# Changing a minibinder against a DUF3859 domain-containing protein

The binder covers a patch of beta strands and neighbouring loops on a DUF3859 domain-containing protein, where exposed backbone lies among aromatic and charged side chains. Every structure and binding effect here is inferred by computation, not observed.

Target sequence: MAKRSPVVEMTSYGIYKEWDSKSKHLPKIQEFTTKVPADEEIEFGFIVNIKKAKGEVIEFCIAHPGVKGKKGQTLEPFCGDLHVGSNDWDFYLGDTIQLLDPVDGFESNIGKWRMTITLNDKVIAEKTFDVYARDEGEFWKKRGF

Starting 63-residue binder: MIYVIIRVDGDIYTFDFYDDDDGRVAKIQAPPDDANYYVDDDYFYFRSDNHAVYIRDRDDDDD

The predicted pose of the binder on its target:
Amino acid sequence: MAKRSPVVEMTSYGIYKEWDSKSKHLPKIQEFTTKVPADEEIEFGFIVNIKKAKGEVIEFCIAHPGVKGKKGQTLEPFCGDLHVGSNDWDFYLGDTIQLLDPVDGFESNIGKWRMTITLNDKVIAEKTFDVYARDEGEFWKKRGF
Amino acid sequence: MIYVIIRVDGDIYTFDFYDDDDGRVAKIQAPPDDANYYVDDDYFYFRSDNHAVYIRDRDDDDD
Repeated sequence: MAKRSPVVEMTSYGIYKEWDSKSKHLPKIQEFTTKVPADEEIEFGFIVNIKKAKGEVIEFCIAHPGVKGKKGQTLEPFCGDLHVGSNDWDFYLGDTIQLLDPVDGFESNIGKWRMTITLNDKVIAEKTFDVYARDEGEFWKKRGF
Repeated sequence: MIYVIIRVDGDIYTFDFYDDDDGRVAKIQAPPDDANYYVDDDYFYFRSDNHAVYIRDRDDDDD
């Protein structure tokens, strides 16, 4: 009996370059870090390569610190599941810092972001990012305030 | 062929992605506004507001 065991490797994590929506490429890594400044448009997360898992179901989740949506409501965690279609997958899970409400600013993005991928009720990839505010004076000077 | 069924329960939208041959291949819950997705044989993305999932199938790149 040969029982396949999925092989999972986190190939990058941290801050990614702006994604090109016209290409069929995953985002390209810019900086390996778990410390993410709360700057507008910063994209962060991780990429895992998953092998030998065709036919399995994986679950993903982003547990953010209470990010607010356009109506001022606190958003639910971003979660879902995916049926693995091949034995060699690259999988990016991530999020982007947004200034959604001038009154709230970046503040609802500040805190810990836990991103997980689960296979058969077992966590196979996990990263926690600390999104932090830069020095407030330096931050506003950079943004033209 | 891939098709999407969107189900609404209050303010929560569920996006169910189906393949004619394989049945349901993905389920994603997200707010309805600005949802944007693309799927073909070797690439998938879903983006809603600032959330994102991107997948590249590497088995078929050689064909």

The binder's third strand pairs with target C79 to H83, and its sixth with target D90 to G94. Residues belong to the binder unless assigned to the target. Each variant is built on the incumbent, the best design so far, and compared with it.

## 1. D49P/A52T/D60A

Loop residue D49 grazes target K70 and Q98, A52 pairs its backbone with target G94, and D60 has no lasting contact. Is D49P/A52T/D60A predicted to bind more strongly than the starting design?

No, about equally, so the start stays. P49 makes a backbone hydrogen bond to target Q98, and T52 meets target W19 and Y92, but these additions bring no net benefit.

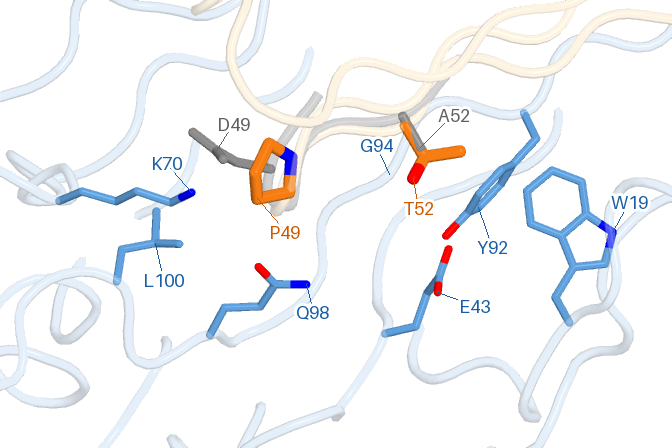
A52T and D49P near target W19, Y92 and Q98, with old side chains gray, new ones orange and target residues blue. Dashes in these pictures mark polar contacts in a single prediction; a bond that most other predictions lack is treated as absent in the text.

## 2. R47P

R47, on strand 5, forms a salt bridge with target E43 and a hydrogen bond with target T96. Is the predicted effect of R47P on affinity enhancing, neutral or detrimental?

Strongly detrimental. The variant cannot be placed reliably on the target. Proline removes the charge and the backbone NH, so it may cost both the salt bridge and the strand's shape.

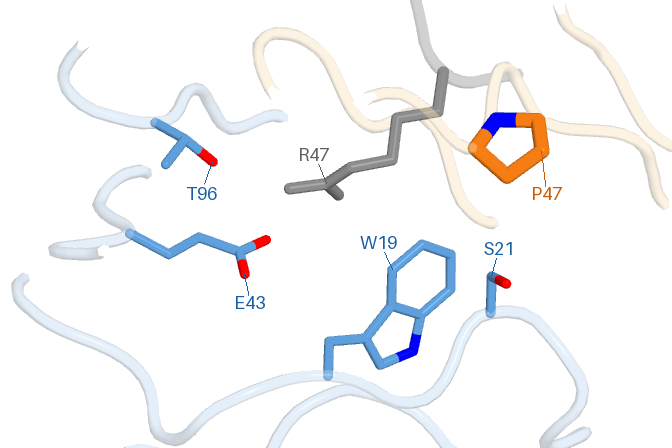
R47P with target W19, E43 and T96.

## 3. K27R/I55A/D60A

K27 pairs its backbone with target D81, I55 on strand 6 rests against target L82, W89 and F91, and D60 has no regular partner. What is the predicted consequence of K27R/I55A/D60A?

Enhanced binding, making this the incumbent. R27 keeps the backbone bond. A55 retains target W89, while A26 and F44 now reach target L82. A smaller residue at 55 may let its neighbours settle closer, though no change is tested alone.

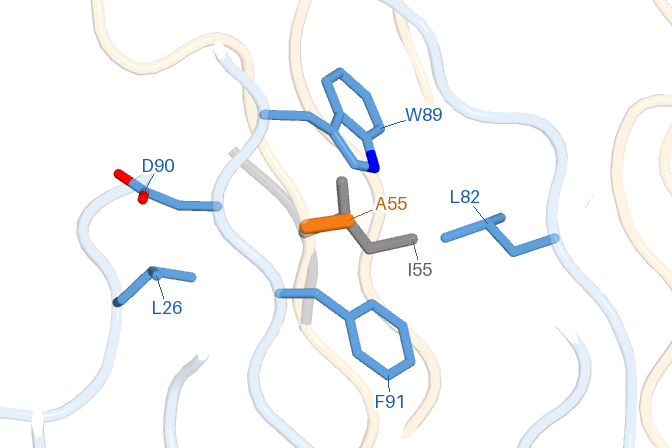
I55A with target L82, W89 and F91.

## 4. N50Y/D57G

Loop residue N50 pairs its backbone with target T96 and touches target Q98. D57 hydrogen-bonds to target S86 and lies against target W89. Does N50Y/D57G reduce predicted affinity?

No, it seems steady, and the incumbent stands. Y50 repeats the asparagine's contacts, while G57 only brushes the target. The bond to target S86 appears dispensable, unless gains elsewhere mask its loss.

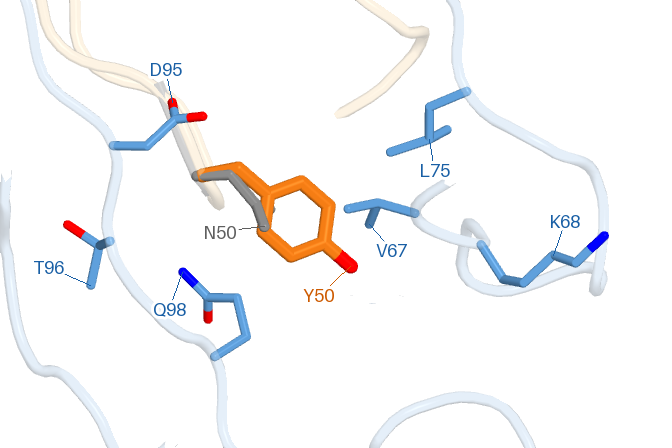
N50Y with target D95, T96 and Q98.

## 5. F44G/R58L

F44, on strand 5, touches target L82. Loop residue R58 pairs its backbone with target D88 and forms a salt bridge with target D90. Is F44G/R58L modelled as a stronger binder than the incumbent?

No, weaker. G44 loses its contact, and L58 keeps the backbone bond without the salt bridge. Either loss could matter, and glycine may also loosen the strand.

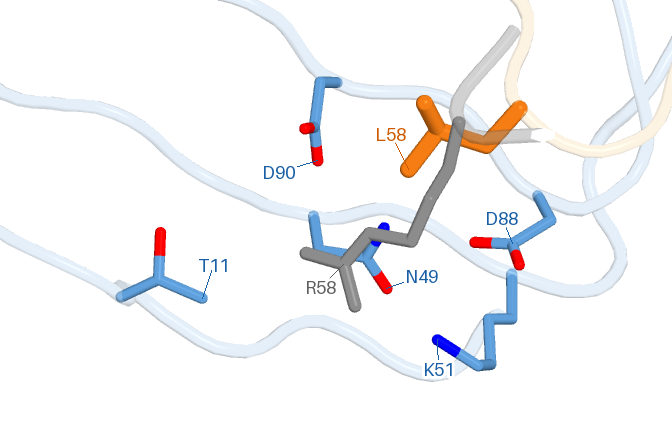
R58L with target K51, D88 and D90.

## 6. F46G/Y54I

F46, on strand 5, meets target F78. Y54, on strand 6, lies against target W19, L26, P27 and Y92. How should the computed effect of F46G/Y54I be classified?

As strongly detrimental. I54 keeps the tyrosine's partners, whereas G46 leaves the interface. The missing ring at 46 is the likelier cause, since it may support the binder's fold as well as cover target F78.

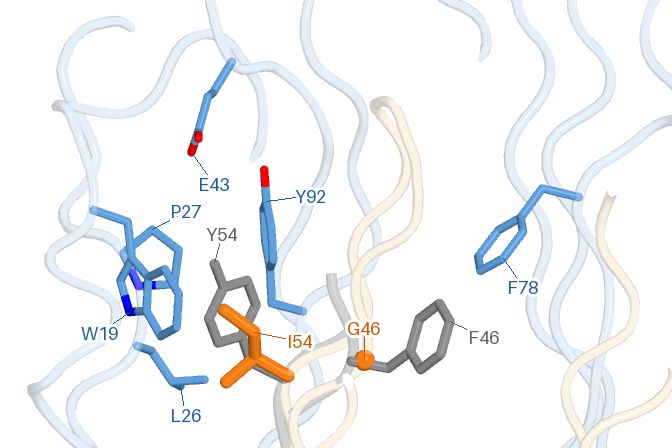
Y54I and F46G with target W19, L26, F78 and Y92.

## 7. Y54M/R58N

Y54 occupies the hydrophobic patch around target W19, and R58 bridges to target D90. What is Y54M/R58N expected to do to binding?

Leave it about unaltered, so the incumbent remains. M54 covers the same patch and adds target H25, while N58 hydrogen-bonds to target D88 and D90. Apparently 54 needs no ring, and neutral hydrogen bonds can replace the salt bridge at 58.

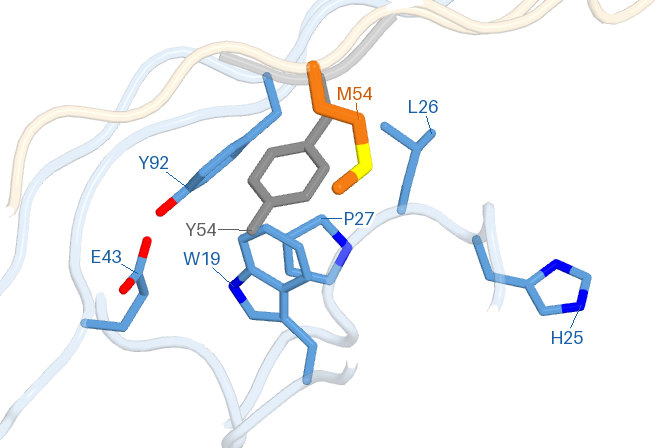
Y54M with target W19, H25, L26 and Y92.

## 8. A55E

A55 touches target W89. Does A55E lower the predicted affinity?

Yes, it seems to fall. E55 reaches target L82 and F91 and hydrogen-bonds to target W89, but A26 loses target L82. Burying a carboxylate among hydrophobic side chains probably costs more than the added contacts return.

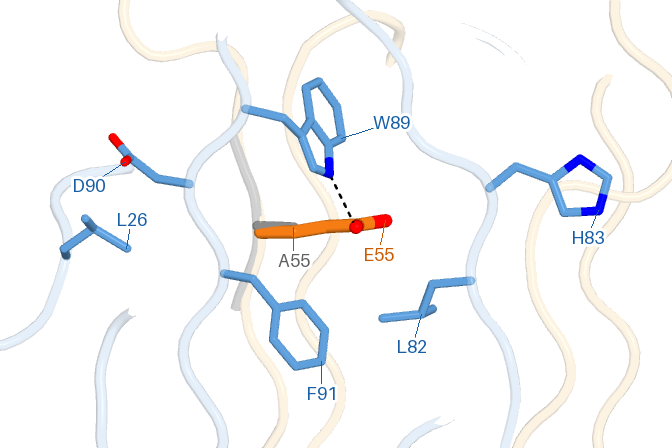
A55E with target L82, W89 and F91.

## 9. F46R

F46 sits against the ring of target F78. Is F46R predicted to outdo the incumbent?

No, it is far weaker, with no dependable binding position. Arginine supplies bulk but puts a charge at a nonpolar site. Together with the earlier glycine variant, this suggests that 46 needs a large hydrophobic side chain.

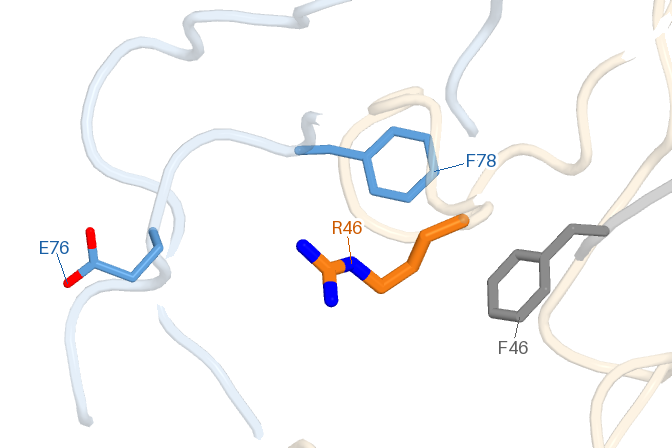
F46R near target E76 and F78, with the variant laid onto the earlier design's pose.

## 10. D11R/D49Q/R56D

D11 skims target K71, and D49 forms a salt bridge with target K70. R56, on strand 6, touches target L26, hydrogen-bonds to the backbone of target K24 and pairs with target D90. Is D11R/D49Q/R56D computed to help, hurt or do neither?

It hurts greatly, and no trustworthy complex emerges. D56 would put an acid near target D90, and R11 a positive charge near target K71. Repulsion is plausible, but the blame cannot be divided.

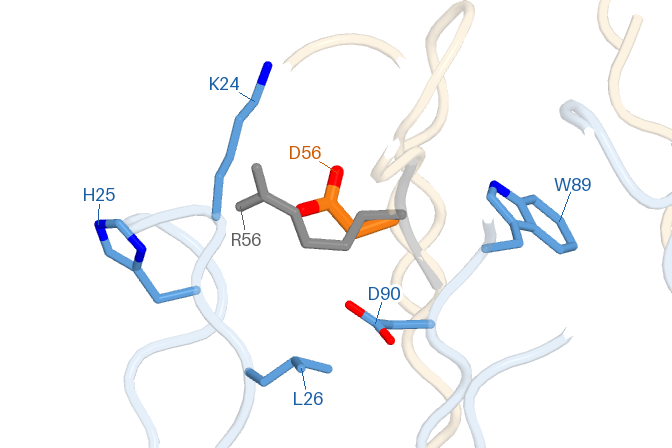
R56D with target K24, L26 and D90.

## 11. D49P/Y54I

D49 bridges to target K70, and Y54 contacts target W19, L26, P27 and Y92. What is the modelled consequence of D49P/Y54I?

Enhanced binding, and a new incumbent. P49 trades the salt bridge for a backbone bond to target Q98, I54 keeps its partners, and H51 gains a backbone bond to target D95. Proline may steady the loop while isoleucine suits the strand. Both have appeared in variants that brought no gain, so context matters and neither earns sole credit.

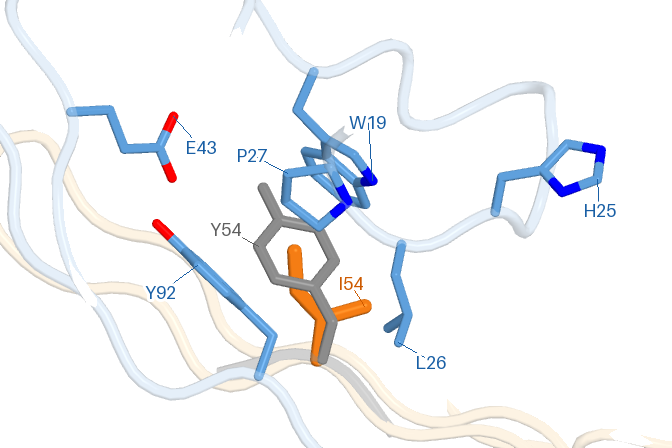
Y54I with target W19, L26, P27 and Y92.

## 12. D11N

In this incumbent, loop residue D11 forms a salt bridge with target K71. Does D11N weaken predicted binding?

No, affinity seems unchanged, and D11 stays. N11 makes no lasting contact, suggesting that this peripheral charge pair contributes little, as is common when water competes for both partners.

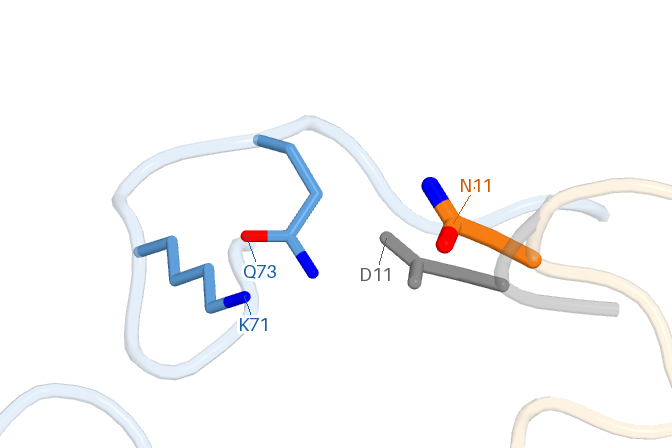
D11N with target K71 and Q73.

## 13. V25I/I28L/R56V

On strand 3, V25 pairs with target H83, and I28 touches target F60 and F78. R56 hydrogen-bonds to the backbone of target K24. Is V25I/I28L/R56V expected to bind more tightly than the incumbent?

No, more weakly. I25 and L28 keep their contacts, but V56 cannot bond to target K24, and Q29 no longer pairs with target C79. Either the missing arginine or a shifted third strand could be responsible.

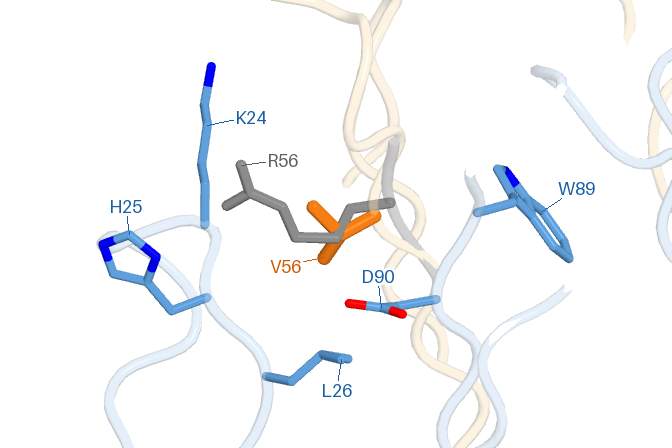
R56V with target K24, L26 and D90.

## 14. I54Y/A55F

I54 covers the patch around target L26, and A55 now touches target W89 and F91. Is the predicted effect of I54Y/A55F enhancing, neutral or detrimental?

Strongly detrimental. F55 reaches target L82, while A26 and F44 lose it, and Y54 misses target L26. Tyrosine served at 54 in earlier incumbents, so crowding by F55 is the likelier explanation.

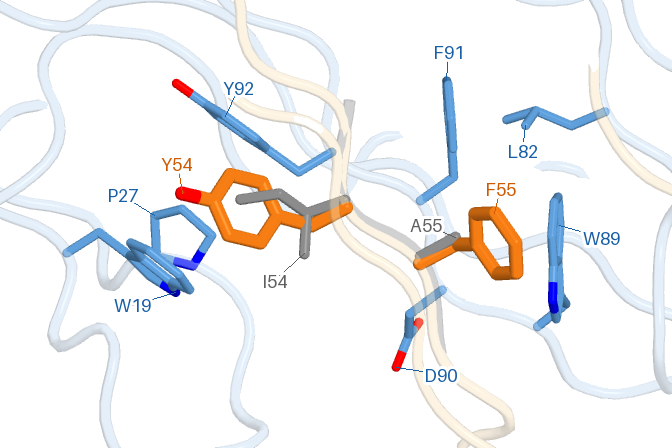
I54Y and A55F with target W19, L82, W89 and F91.

## 15. N50R

N50 pairs its backbone with target T96 and touches target Q98. What does N50R mean for predicted binding?

It improves, and the variant becomes the incumbent. R50 keeps those contacts, forms a salt bridge with target D95, and hydrogen-bonds to target N109 and the backbone of target Q98. Its length and charge probably let it use polar partners that asparagine and tyrosine miss.

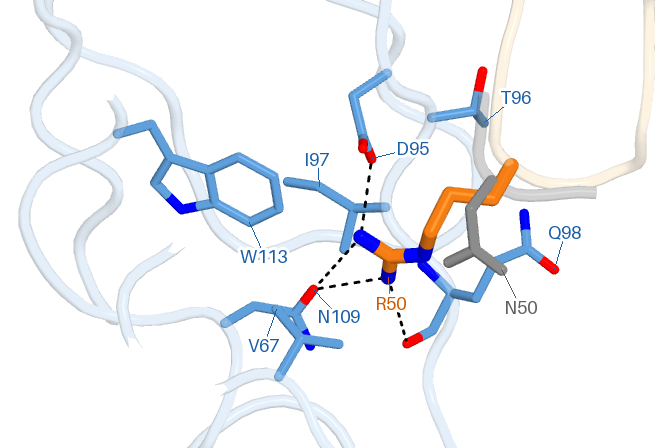
N50R with target D95, T96, Q98 and N109.

## 16. R50N/I54Y/D57N

R50 engages target D95, Q98 and N109, I54 lies in the patch around target W19, and D57 hydrogen-bonds to target S86. Does R50N/I54Y/D57N reduce computed affinity?

Yes, it appears to drop. N50 gives up the arginine's side-chain bonds, Y54 misses target P27, and N57 preserves the aspartate's contacts. Since N50R helps alone, reversing it probably explains at least part of the decline.

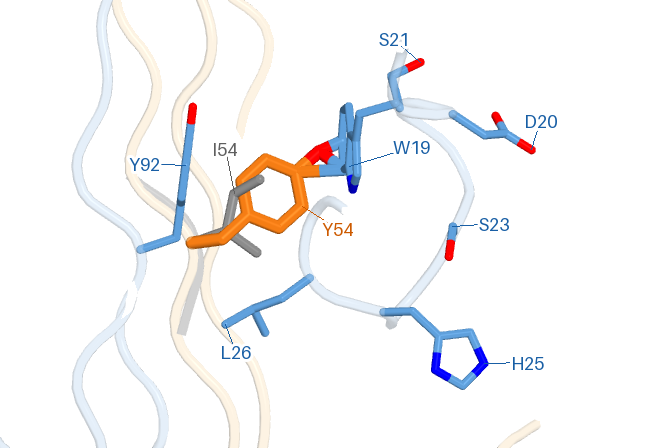
I54Y with target W19, L26 and Y92.

## 17. M1G/A52T

M1 has no regular target contact. A52 touches target Y92 and pairs with target G94. Is M1G/A52T predicted to be the stronger binder?

No, it is about equivalent, and the incumbent holds. G1 stays out of the interface and T52 repeats the alanine's contacts. Position 52 seems to accept either small residue, perhaps because its backbone does most of the work.

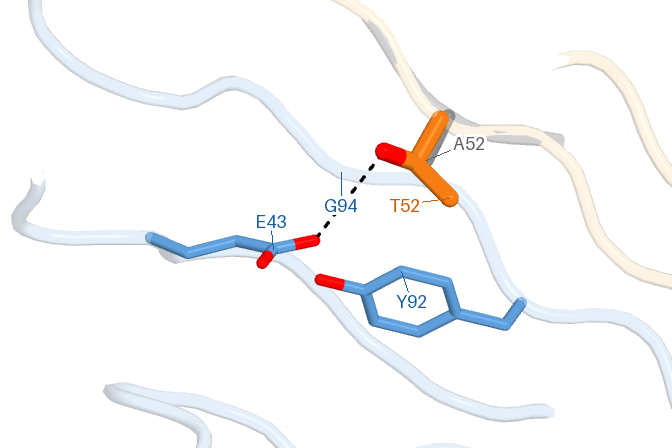
A52T with target Y92 and G94.

## 18. F44Y/D62A

F44 touches target L82, and D62, near the chain's end, touches target H25. How is F44Y/D62A classified in its predicted effect on affinity?

As strongly detrimental. Y44 keeps target L82 and adds target W89, while A62 and R56 lose their links to target H25. A hydroxyl may be costly in the hydrophobic cluster, but the contacts do not explain so large a fall.

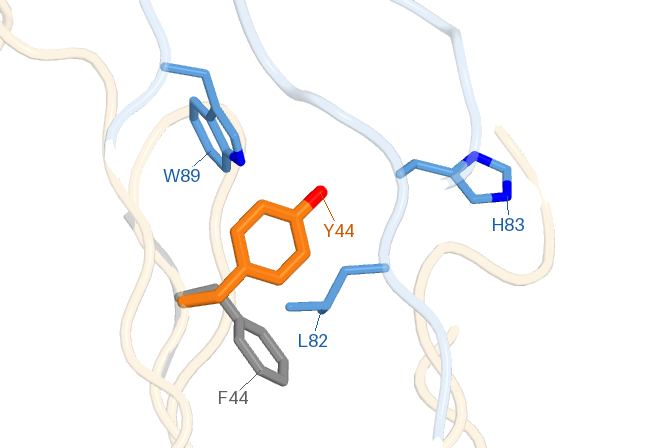
F44Y with target L82, H83 and W89.

## The resulting design

The best design is variant 15, carrying K27R/D49P/N50R/Y54I/I55A/D60A. It is predicted to bind far better than the start, and its interface is modelled with confidence.

Final sequence: MIYVIIRVDGDIYTFDFYDDDDGRVARIQAPPDDANYYVDDDYFYFRSPRHAVIARDRDADDD

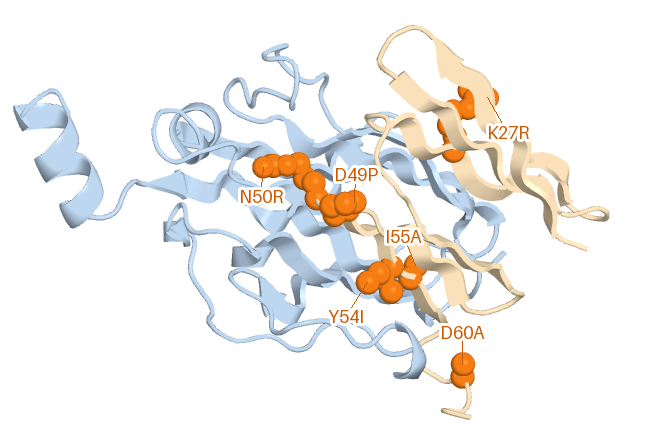
The whole final complex, with the target pale blue, the binder pale orange and side chains that differ from the start as orange spheres.

## What this target wants

The predictions favor a binder that pairs its backbone with both target strand edges, through positions 25, 27 and 29 on one side and 52, 54 and 56 on the other. Between them, hydrophobic I28, F46 and V53 meet target F78, and F44 meets target L82. Position 55 does best small, beside target W89 and F91. Position 54 suits a hydrophobic side chain against target W19, L26, P27 and Y92, with isoleucine favored in company with P49.

Around this core, the predictions favor arginine at 50 for target D95, and support keeping R47 for target E43 and R56 for the backbone of target K24. A hydrogen-bond donor at 58 suits target D90, while 11, 52 and 57 appear more forgiving.

They disfavor proline at 47, arginine at 46 and glutamate at 55. Less certainly, because other changes came along, they also disfavor a large ring at 55, glycine at 44 or 46, tyrosine at 44, and aspartate or valine at 56.